# Antibody Fv designs against a putative pterin-4-alpha-carbinolamine dehydratase

The starting design is an antibody Fv that sits on a mostly helical face of a putative bacterial pterin-4-alpha-carbinolamine dehydratase. Nothing here is measured experimentally; structures and binding effects alike are computational predictions.

Target: MAERDPLTAAEVRENLAHWEGWSGDTSRISKTYQLDYYTSIEVINEVAEVAQRLQHHPDIDIRWERLHFSMTTYTAGGVVTPLDFKLVAEIERIAAAHGATTAA

Starting design: VH: QVQLVQSGAEVKKPGASVKVSCKASGYTFTSFAIHWVRQAPGQGLEWMGYIKTRSGDAKYAQNFQDRVTMTRDTSISTAYMELSRLRSDDTAVYYCARDYFPYFESGMDYWGQGTTVTVSS VL: DIVMSQSPSSLSASVGDRVTITCKSSQSLFFRPLGENLLAWYQQKPGKSPKLLIYWASELESGVPDRFSGSGSGTDFTLTISSLQPEDFATYYCQQYKDGTTFGQGTKLEIK

Predicted starting complex, target first:
Amino acid sequence: MAERDPLTAAEVRENLAHWEGWSGDTSRISKTYQLDYYTSIEVINEVAEVAQRLQHHPDIDIRWERLHFSMTTYTAGGVVTPLDFKLVAEIERIAAAHGATTAA
Amino acid sequence: QVQLVQSGAEVKKPGASVKVSCKASGYTFTSFAIHWVRQAPGQGLEWMGYIKTRSGDAKYAQNFQDRVTMTRDTSISTAYMELSRLRSDDTAVYYCARDYFPYFESGMDYWGQGTTVTVSS
Amino acid sequence: DIVMSQSPSSLSASVGDRVTITCKSSQSLFFRPLGENLLAWYQQKPGKSPKLLIYWASELESGVPDRFSGSGSGTDFTLTISSLQPEDFATYYCQQYKDGTTFGQGTKLEIK
């Protein structure tokens, strides 16, 4: 399963450069969005559907108008894999469709 | 509803320029790049370039680099493609299309209805 | 830079047939950071805009009937229609998006 092969530090850094506001290292990546609370609930529901299809789920933390996603691949030993970035791509599409911005 | 609505058909003479507009609605315009793709009669799809709608930076296909300009006006959520020094073989339908993923070069999920440009002497 | 070749150029088939269309790229389309092949498939009917069917070589776009499927990796890719319907009469294009964007030349599917 190539999508669960650990990414190198260089690969993680290069990948993060494609996605505004995502940060982390080889162990975990994350982003916080600024988004209306009720719109955030819609985003969470859509992300959950994608996560179930991918069989890979982010950690989700919502605090008022801040929506935080964090992920790692526990089944690969708690490291970042292509599957984490596949989830990033889907989250970014969903968030953009709902008008989310990167939190300061 | 995501929608891309293009300007109407154009008839031009060789040597002229054409500017096609593409108005986006139903999503945050500055979150996705806009591609331009053309199709000559009876021919396949030909990518012309894309524009990053937030920055205005564009990337052009090599064979259009010296004749095409892509711009946008974020205040009215509209992208533009201008092709200069038109030739008869520029006769085609011109499409705008939205990137599938934000600013990660990808497939194109929403397409405009197309704008027919006819170049004849 | 990356050249895309489709085969066949045209194809005649009957309703209910299983149809395959192939696409070959001059370079691998596998993108290790996502674990995906950066290839899309489109359907275009006469006088209409192209419609996205499949992205990442095998992911079915929302609203696309499940008789459509994509497969392959690296340089060799296949679009399959498991049971051809009358509305599937169209031209099909593959597209790579790993390095710039290149379309295949198209495959015209005609109903016998």
């Amino acid at each position: 399963m190539a999508e669960r092969d650990p990414l190198t530090a260089a690969e993680v850094r290069e990948n993060l450069a494609h996605w505004e506001g995502w940060s982390g290292d080889t162990s975990r990546i994350s982003k916080t969005y600024q988004l209306d609370y009720y719109t955030s609930i819609e985003v969470i529901n859509e992300v959950a559907e994608v996560a179930q299809r991918l069989q890979h789920h982010p950690d989700i933390d919502i605090r008022w108008e801040r929506l935080h996603f964090s992920m790692t691949t526990y089944t690969a030993g708690g490291v970042v894999t292509p599957l984490d970035f596949k989830l990033v791509a889907e989250i970014e599409r969903i968030a953009a469709a709902h008008g989310a911005t990167t939190a300061a | 509803q995501v929608q891309l609505v293009q300007s109407g058909a154009e008839v031009k003479k060789p040597g002229a320029s054409v500017k096609v507009s593409c108005k986006a609605s139903g999503y945050t315009f500055t979150s996705f790049a806009i591609h331009w793709v053309r199709q000559a009669p009876g021919q396949g799809l030909e990518w012309m370039g894309y524009i990053k709608t937030r920055s205005g930076d564009a990337k052009y296909a090599q064979n259009f680099q010296d004749r095409v300009t892509m711009t946008r006006d974020t205040s009215i959520s509209t992208a533009y493609m201008e092709l200069s020094r038109l030739r008869s073989d520029d006769t085609a339908v011109y499409y705008c299309a939205r990137d599938y993923f934000p600013y990660f070069e990808s497939g194109m999920d929403y397409w405009g209805q197309g704008t027919t440009v006819t170049v004849s002497s | 830079d990356i050249v895309m070749s489709q085969s066949p150029s045209s194809l005649s088939a009957s309703v209910g047939d299983r149809v395959t269309i192939t696409c070959k790229s001059s370079q691998s389309l596998f993108f290790r950071p996502l674990g995906e092949n950066l290839l899309a498939w489109y359907q275009q009917k006469p006088g209409k805009s192209p419609k996205l069917l499949i992205y990442w070589a095998s992911e079915l776009e929302s609203g696309v009937p499940d008789r459509f499927s994509g497969s392959g990796s690296g340089t060799d890719f296949t679009l399959t229609i498991s049971s051809l319907q009358p509305e599937d009469f169209a031209t099909y294009y593959c597209q790579q998006y790993k390095d710039g964007t290149t379309f295949g030349q198209g495959t015209k599917l005609e109903i016998k």

Numbering is sequential along each chain. In CDR-H3, heavy Y100, F101 and P102 surround target R93, heavy D109 forms a salt bridge with it, and heavy F104 rests on target H18 and W19. In CDR-L1, light R32 pairs with target E11 and light E36 with target K86. Light Y55 hydrogen-bonds to target E90, while light W56 lies across target K86, A89 and E90. This Fv is the first working design.

Design 1. The replacement is heavy Y100H, where the tyrosine packs against target R93 and makes a backbone hydrogen bond to it. The modelled interface holds about level, and the working design stays. Histidine keeps the packing without the hydrogen bond, so a smaller, more polar ring appears to offer no advantage.

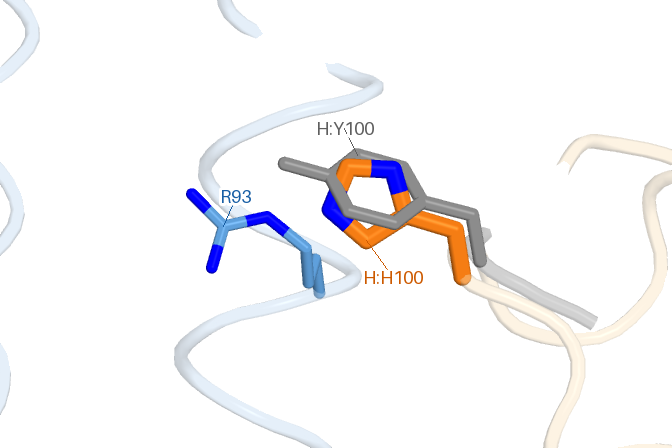
Heavy Y100H beside target R93, with the old side chain gray, the new one orange and the target blue. Only one of the repeated predictions is pictured each time, with dashes for its possible hydrogen bonds; some don't hold up in repeat predictions, and the text doesn't count them.

Design 2. Heavy Y100M exchanges the same tyrosine on target R93 for methionine. The modelled interface improves, and this becomes the working design. Methionine retains both the packing and the backbone hydrogen bond. Heavy Y103 gains a hydrogen bond to target E20, while target R93 gains packing from heavy D109 and a salt bridge from light E61. A flexible side chain may let these neighbours settle more closely.

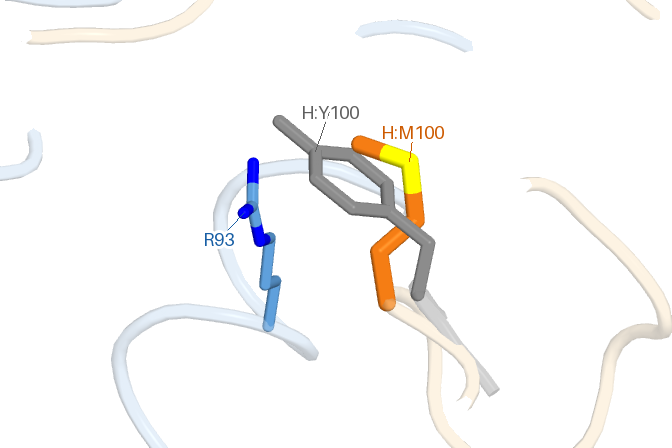
Heavy Y100M beside target R93.

Design 3. Light R32N and L34D change CDR-L1, where the arginine pairs with target E11 and the leucine lies against target F85 and K86. The modelled interface deteriorates sharply, and neither is kept. The Fv cannot be placed reliably, so its new contacts are unknown. Losing a charge pair and putting a carboxylate in a hydrophobic contact are both plausible causes.

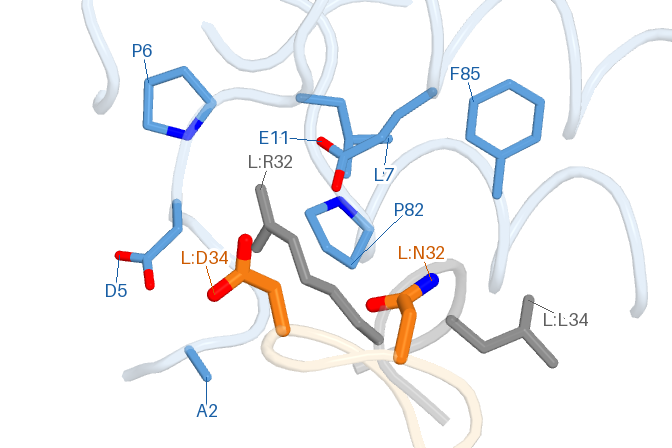
Light R32N and L34D laid onto the earlier design's pose, with target A2, D5, P6, L7, E11, P82 and F85.

Design 4. Light F30L comes with light Y55N. The CDR-L1 phenylalanine grazes target A2, while the framework tyrosine hydrogen-bonds to target R53 and E90 and packs against the latter. The modelled interface deteriorates greatly, and both are dropped. No dependable pose emerges. Asparagine is probably too short to reach the tyrosine's partners, though the two replacements cannot be judged separately.

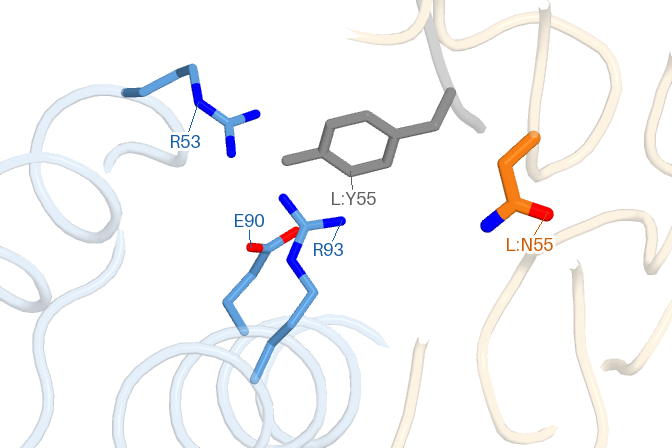
Light Y55N with target R53, E90 and R93.

Design 5. Light G35W puts a large ring on a CDR-L1 glycine that only brushes target E3 and P82. There is little change in the modelled interface, so glycine stays. Tryptophan packs against target A2, E3 and P82, and heavy T28 gains a hydrogen bond to the target G99 backbone. Salt bridges from heavy R54 to target E20 and light E59 to target K86 disappear, perhaps cancelling the gain.

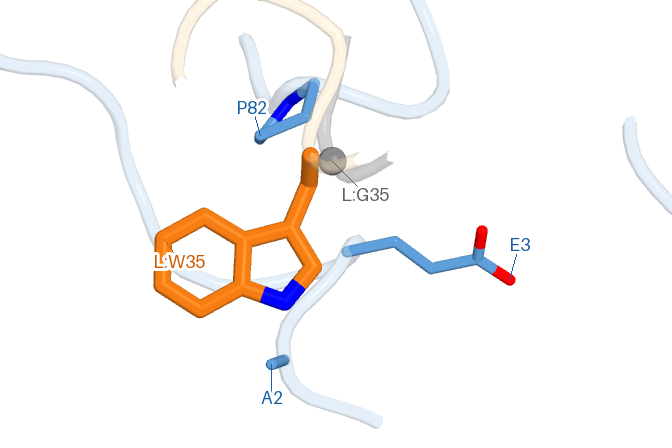
Light G35W with target A2, E3 and P82.

Design 6. Heavy F104H alters the ring on target H18 and W19, and light Y55R alters the tyrosine bonded to target R53 and E90. The modelled interface deteriorates steeply, and the pair is discarded. The histidine contacts only target H18. The arginine pairs with target E90 but sits near target R53 and R93, and heavy M100 loses its hold on R93. Charge repulsion and lost packing may together outweigh new CDR-L1 contacts with target E11 and N15.

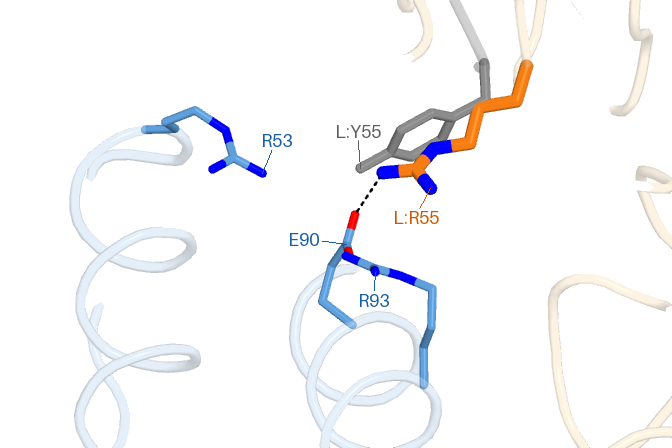
Light Y55R with target R53, E90 and R93.

Design 7. Heavy M100Y reverts the methionine on target R93, and light K98Y changes a CDR-L3 lysine with no persistent target contact. The modelled interface deteriorates, and the working design stands. Light Y98 also lacks a lasting contact. Heavy Y100 packs and hydrogen-bonds with target R93, but heavy Y103 loses its bond to target E20 and heavy D109 its packing against R93. This mirrors design 2 and suggests the reversion is responsible, although K98Y may contribute.

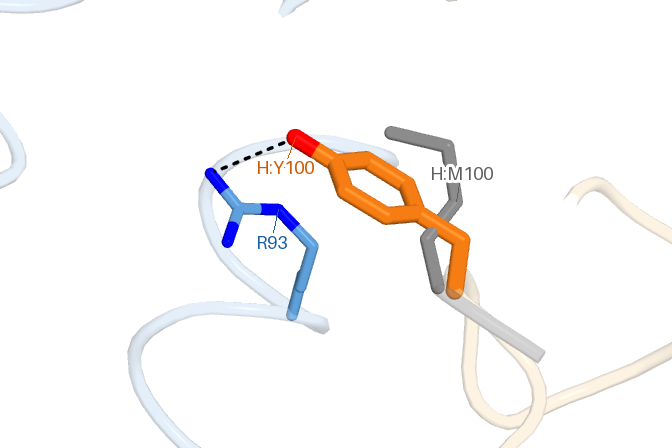
Heavy M100Y beside target R93.

Design 8. Light R32Y replaces the salt-bridge partner of target E11, and light Y55F removes the hydroxyl from the tyrosine bonded to target R53 and E90. The modelled interface deteriorates severely, and neither carries forward. Light Y32 hydrogen-bonds and packs with target E11, while light F55 keeps only the packing against target E90. The missing charge, the missing hydroxyl or both probably account for the loss.

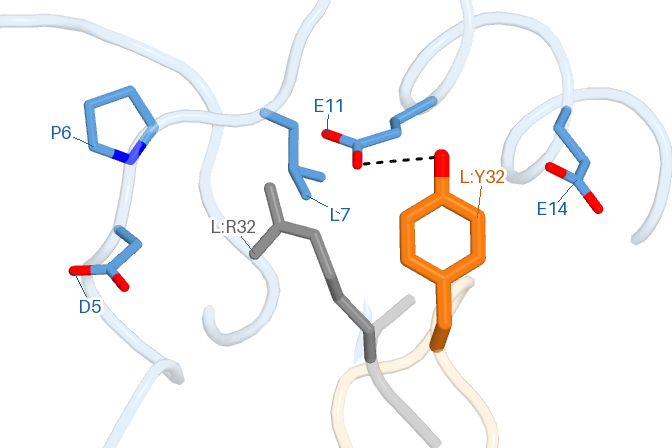
Light R32Y with target D5, P6, L7, E11 and E14.

Design 9. Light P33L changes a CDR-L1 proline that makes a backbone hydrogen bond to target N15. The modelled interface improves, and leucine joins the working design. It keeps that bond and packs against target E11, E14 and N15. Light F30 and R32 gain packing against target A2 and E11, respectively. The closer fit of the loop seems to outweigh a lost salt bridge between light E59 and target K86.

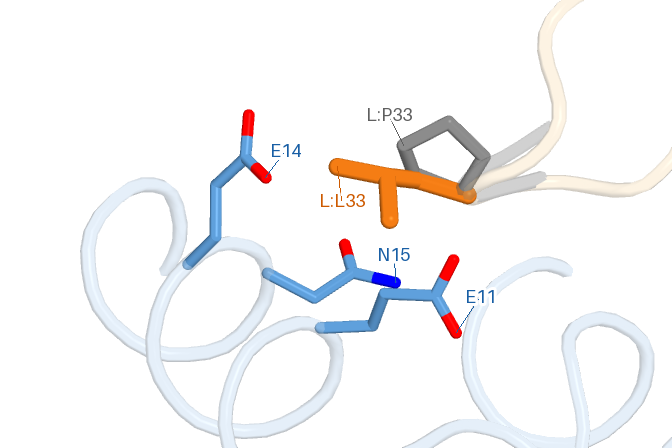
Light P33L with target E11, E14 and N15.

Design 10. Light D99K reverses the charge of a CDR-L3 residue that has no consistent contact with the target. The modelled interface is essentially unchanged, and aspartate stays. Lysine finds no partner either, which probably explains why the charge matters so little.

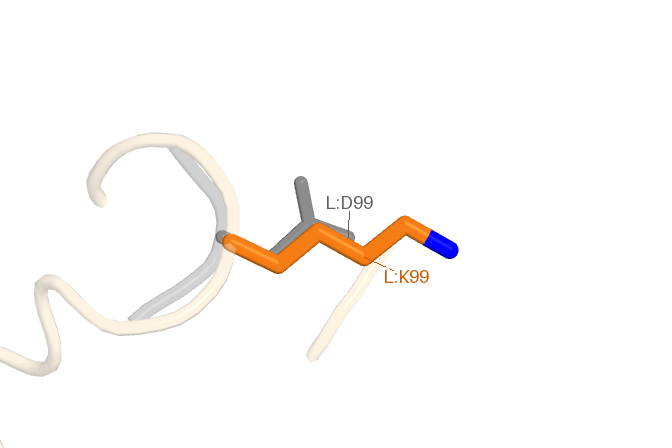
Light D99K, with no target residue close enough to draw.

Design 11. Heavy M100G removes the side chain lying on target R93, while heavy Y103F changes a tyrosine that packs against target W19 and E20 and hydrogen-bonds to E20. The modelled interface deteriorates, so both are set aside. Glycine keeps the backbone bond but loses the packing. Phenylalanine contacts target W19, E20 and E92 without the hydrogen bond. Either loss could matter, as could a looser loop around glycine.

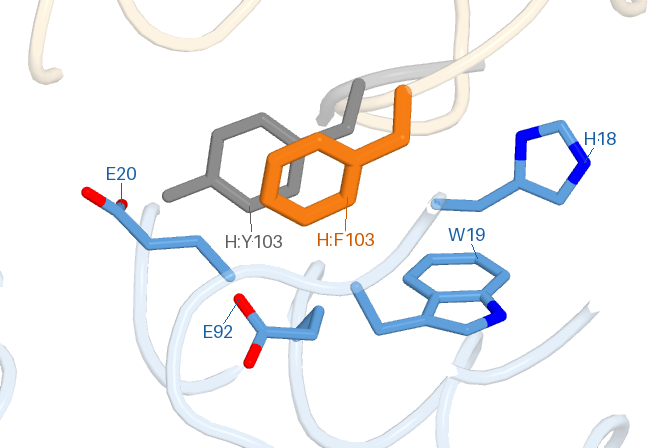
Heavy Y103F with target H18, W19, E20 and E92.

Design 12. Heavy F104I trades the ring on target H18 and W19 for a branched aliphatic side chain. The modelled interface stays about the same, and the replacement is not adopted. Isoleucine touches both residues, suggesting that this contact does not require an aromatic ring.

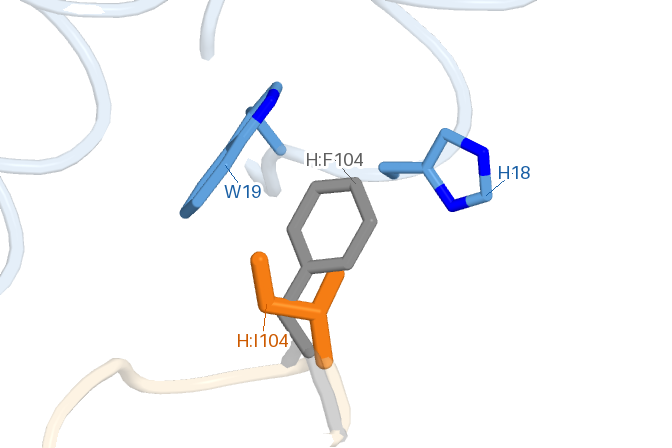
Heavy F104I with target H18 and W19.

Design 13. Heavy F101R puts a charge where phenylalanine lies across target A89, E90 and R93. The modelled interface deteriorates sharply, and phenylalanine stays. Arginine packs against target A89, hydrogen-bonds to its backbone and pairs with target E90. However, it does not pack against target R93, and heavy M100 loses its backbone bond there. The new polar contacts apparently cannot make up for disturbing the fit around R93.

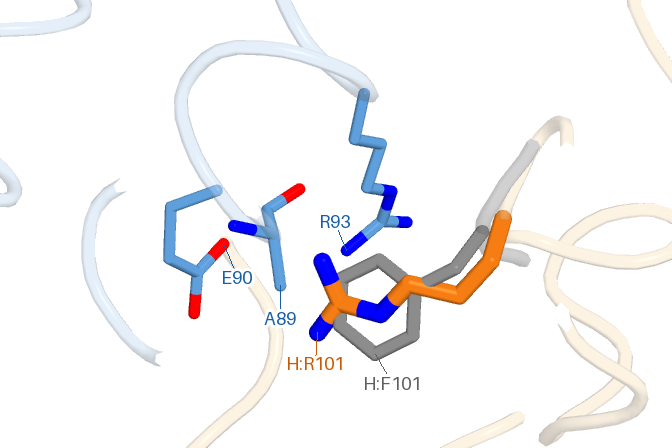
Heavy F101R with target A89, E90 and R93.

Design 14. Heavy F104I returns alongside light F31Y. The heavy phenylalanine rests on target H18 and W19, while the light one, in CDR-L1, has no stable target contact. The modelled interface improves, and both enter the working design. Isoleucine now packs only against target W19, and the tyrosine just reaches target H18. Since F104I alone is neutral, the gain likely comes from F31Y or the combination, but these slight contacts do not explain it.

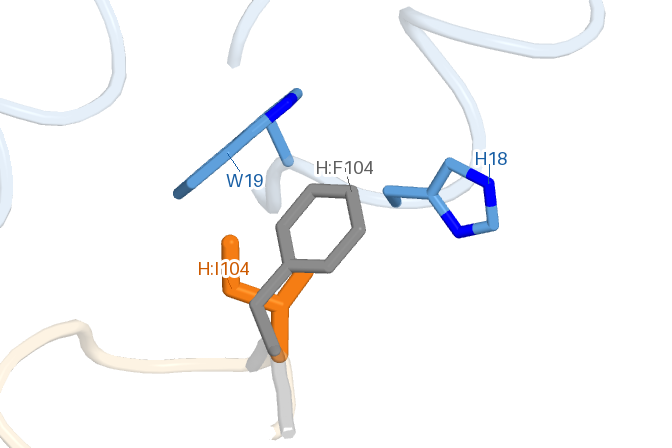
Heavy F104I beside target H18 and W19.

Design 15. Light G35A adds a methyl group to the glycine that skims target E3 and P82. The modelled interface holds roughly steady, and glycine is retained. Alanine packs against target A2, E3 and P82, and heavy I104 picks up target H18, but light F30 loses its packing against target A2. As with tryptophan, gains and losses may balance.

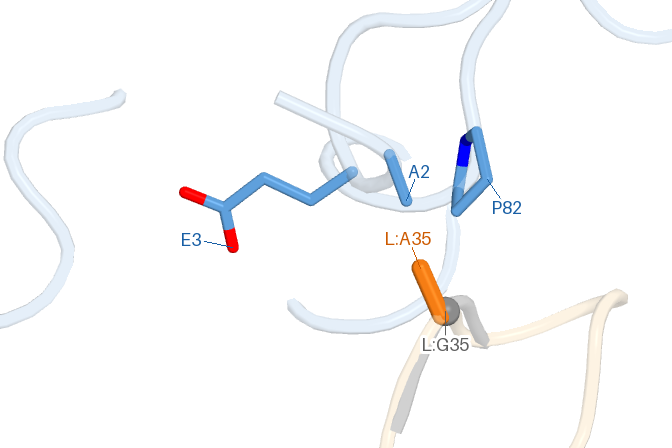
Light G35A with target A2, E3 and P82.

The best overall is design 14, carrying heavy M100 and I104 with light Y31 and L33. Its modelled interface improves greatly over the start and is predicted with confidence.

Final design: VH: QVQLVQSGAEVKKPGASVKVSCKASGYTFTSFAIHWVRQAPGQGLEWMGYIKTRSGDAKYAQNFQDRVTMTRDTSISTAYMELSRLRSDDTAVYYCARDMFPYIESGMDYWGQGTTVTVSS VL: DIVMSQSPSSLSASVGDRVTITCKSSQSLFYRLLGENLLAWYQQKPGKSPKLLIYWASELESGVPDRFSGSGSGTDFTLTISSLQPEDFATYYCQQYKDGTTFGQGTKLEIK

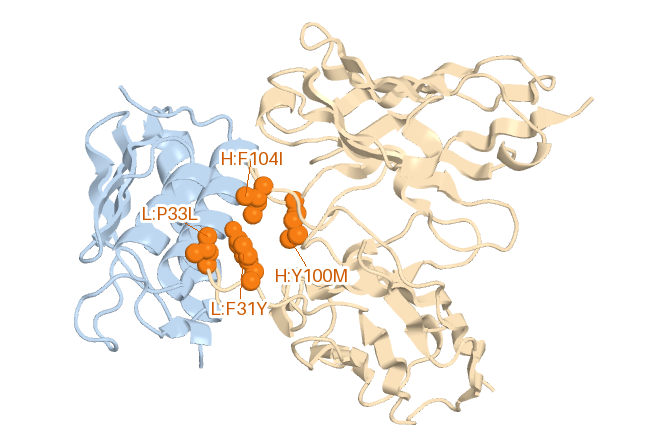
The whole final complex, with the target pale blue, the binder pale orange and side chains that differ from the start as orange spheres.

The predictions favor a binder that encloses target R93, with flexible methionine at heavy 100, phenylalanine at heavy 101, and acidic partners at heavy 109 and light 61. Beside this, they favor a hydrophobic residue at heavy 104 on target W19, with isoleucine helping only alongside light Y31. Leucine at light 33 suits the helical surface of target E11, E14 and N15.

Paired replacements give less certain support for heavy Y103 bonding to target E20, light R32 pairing with target E11, light L34 covering target F85, and light Y55 bridging target R53 and E90. The predictions show little return from bulk at light 35 or charge reversal at light 99. They disfavor arginine at heavy 101 and probably at light 55, where reaching target E90 for a salt bridge comes with lost contacts around target R93.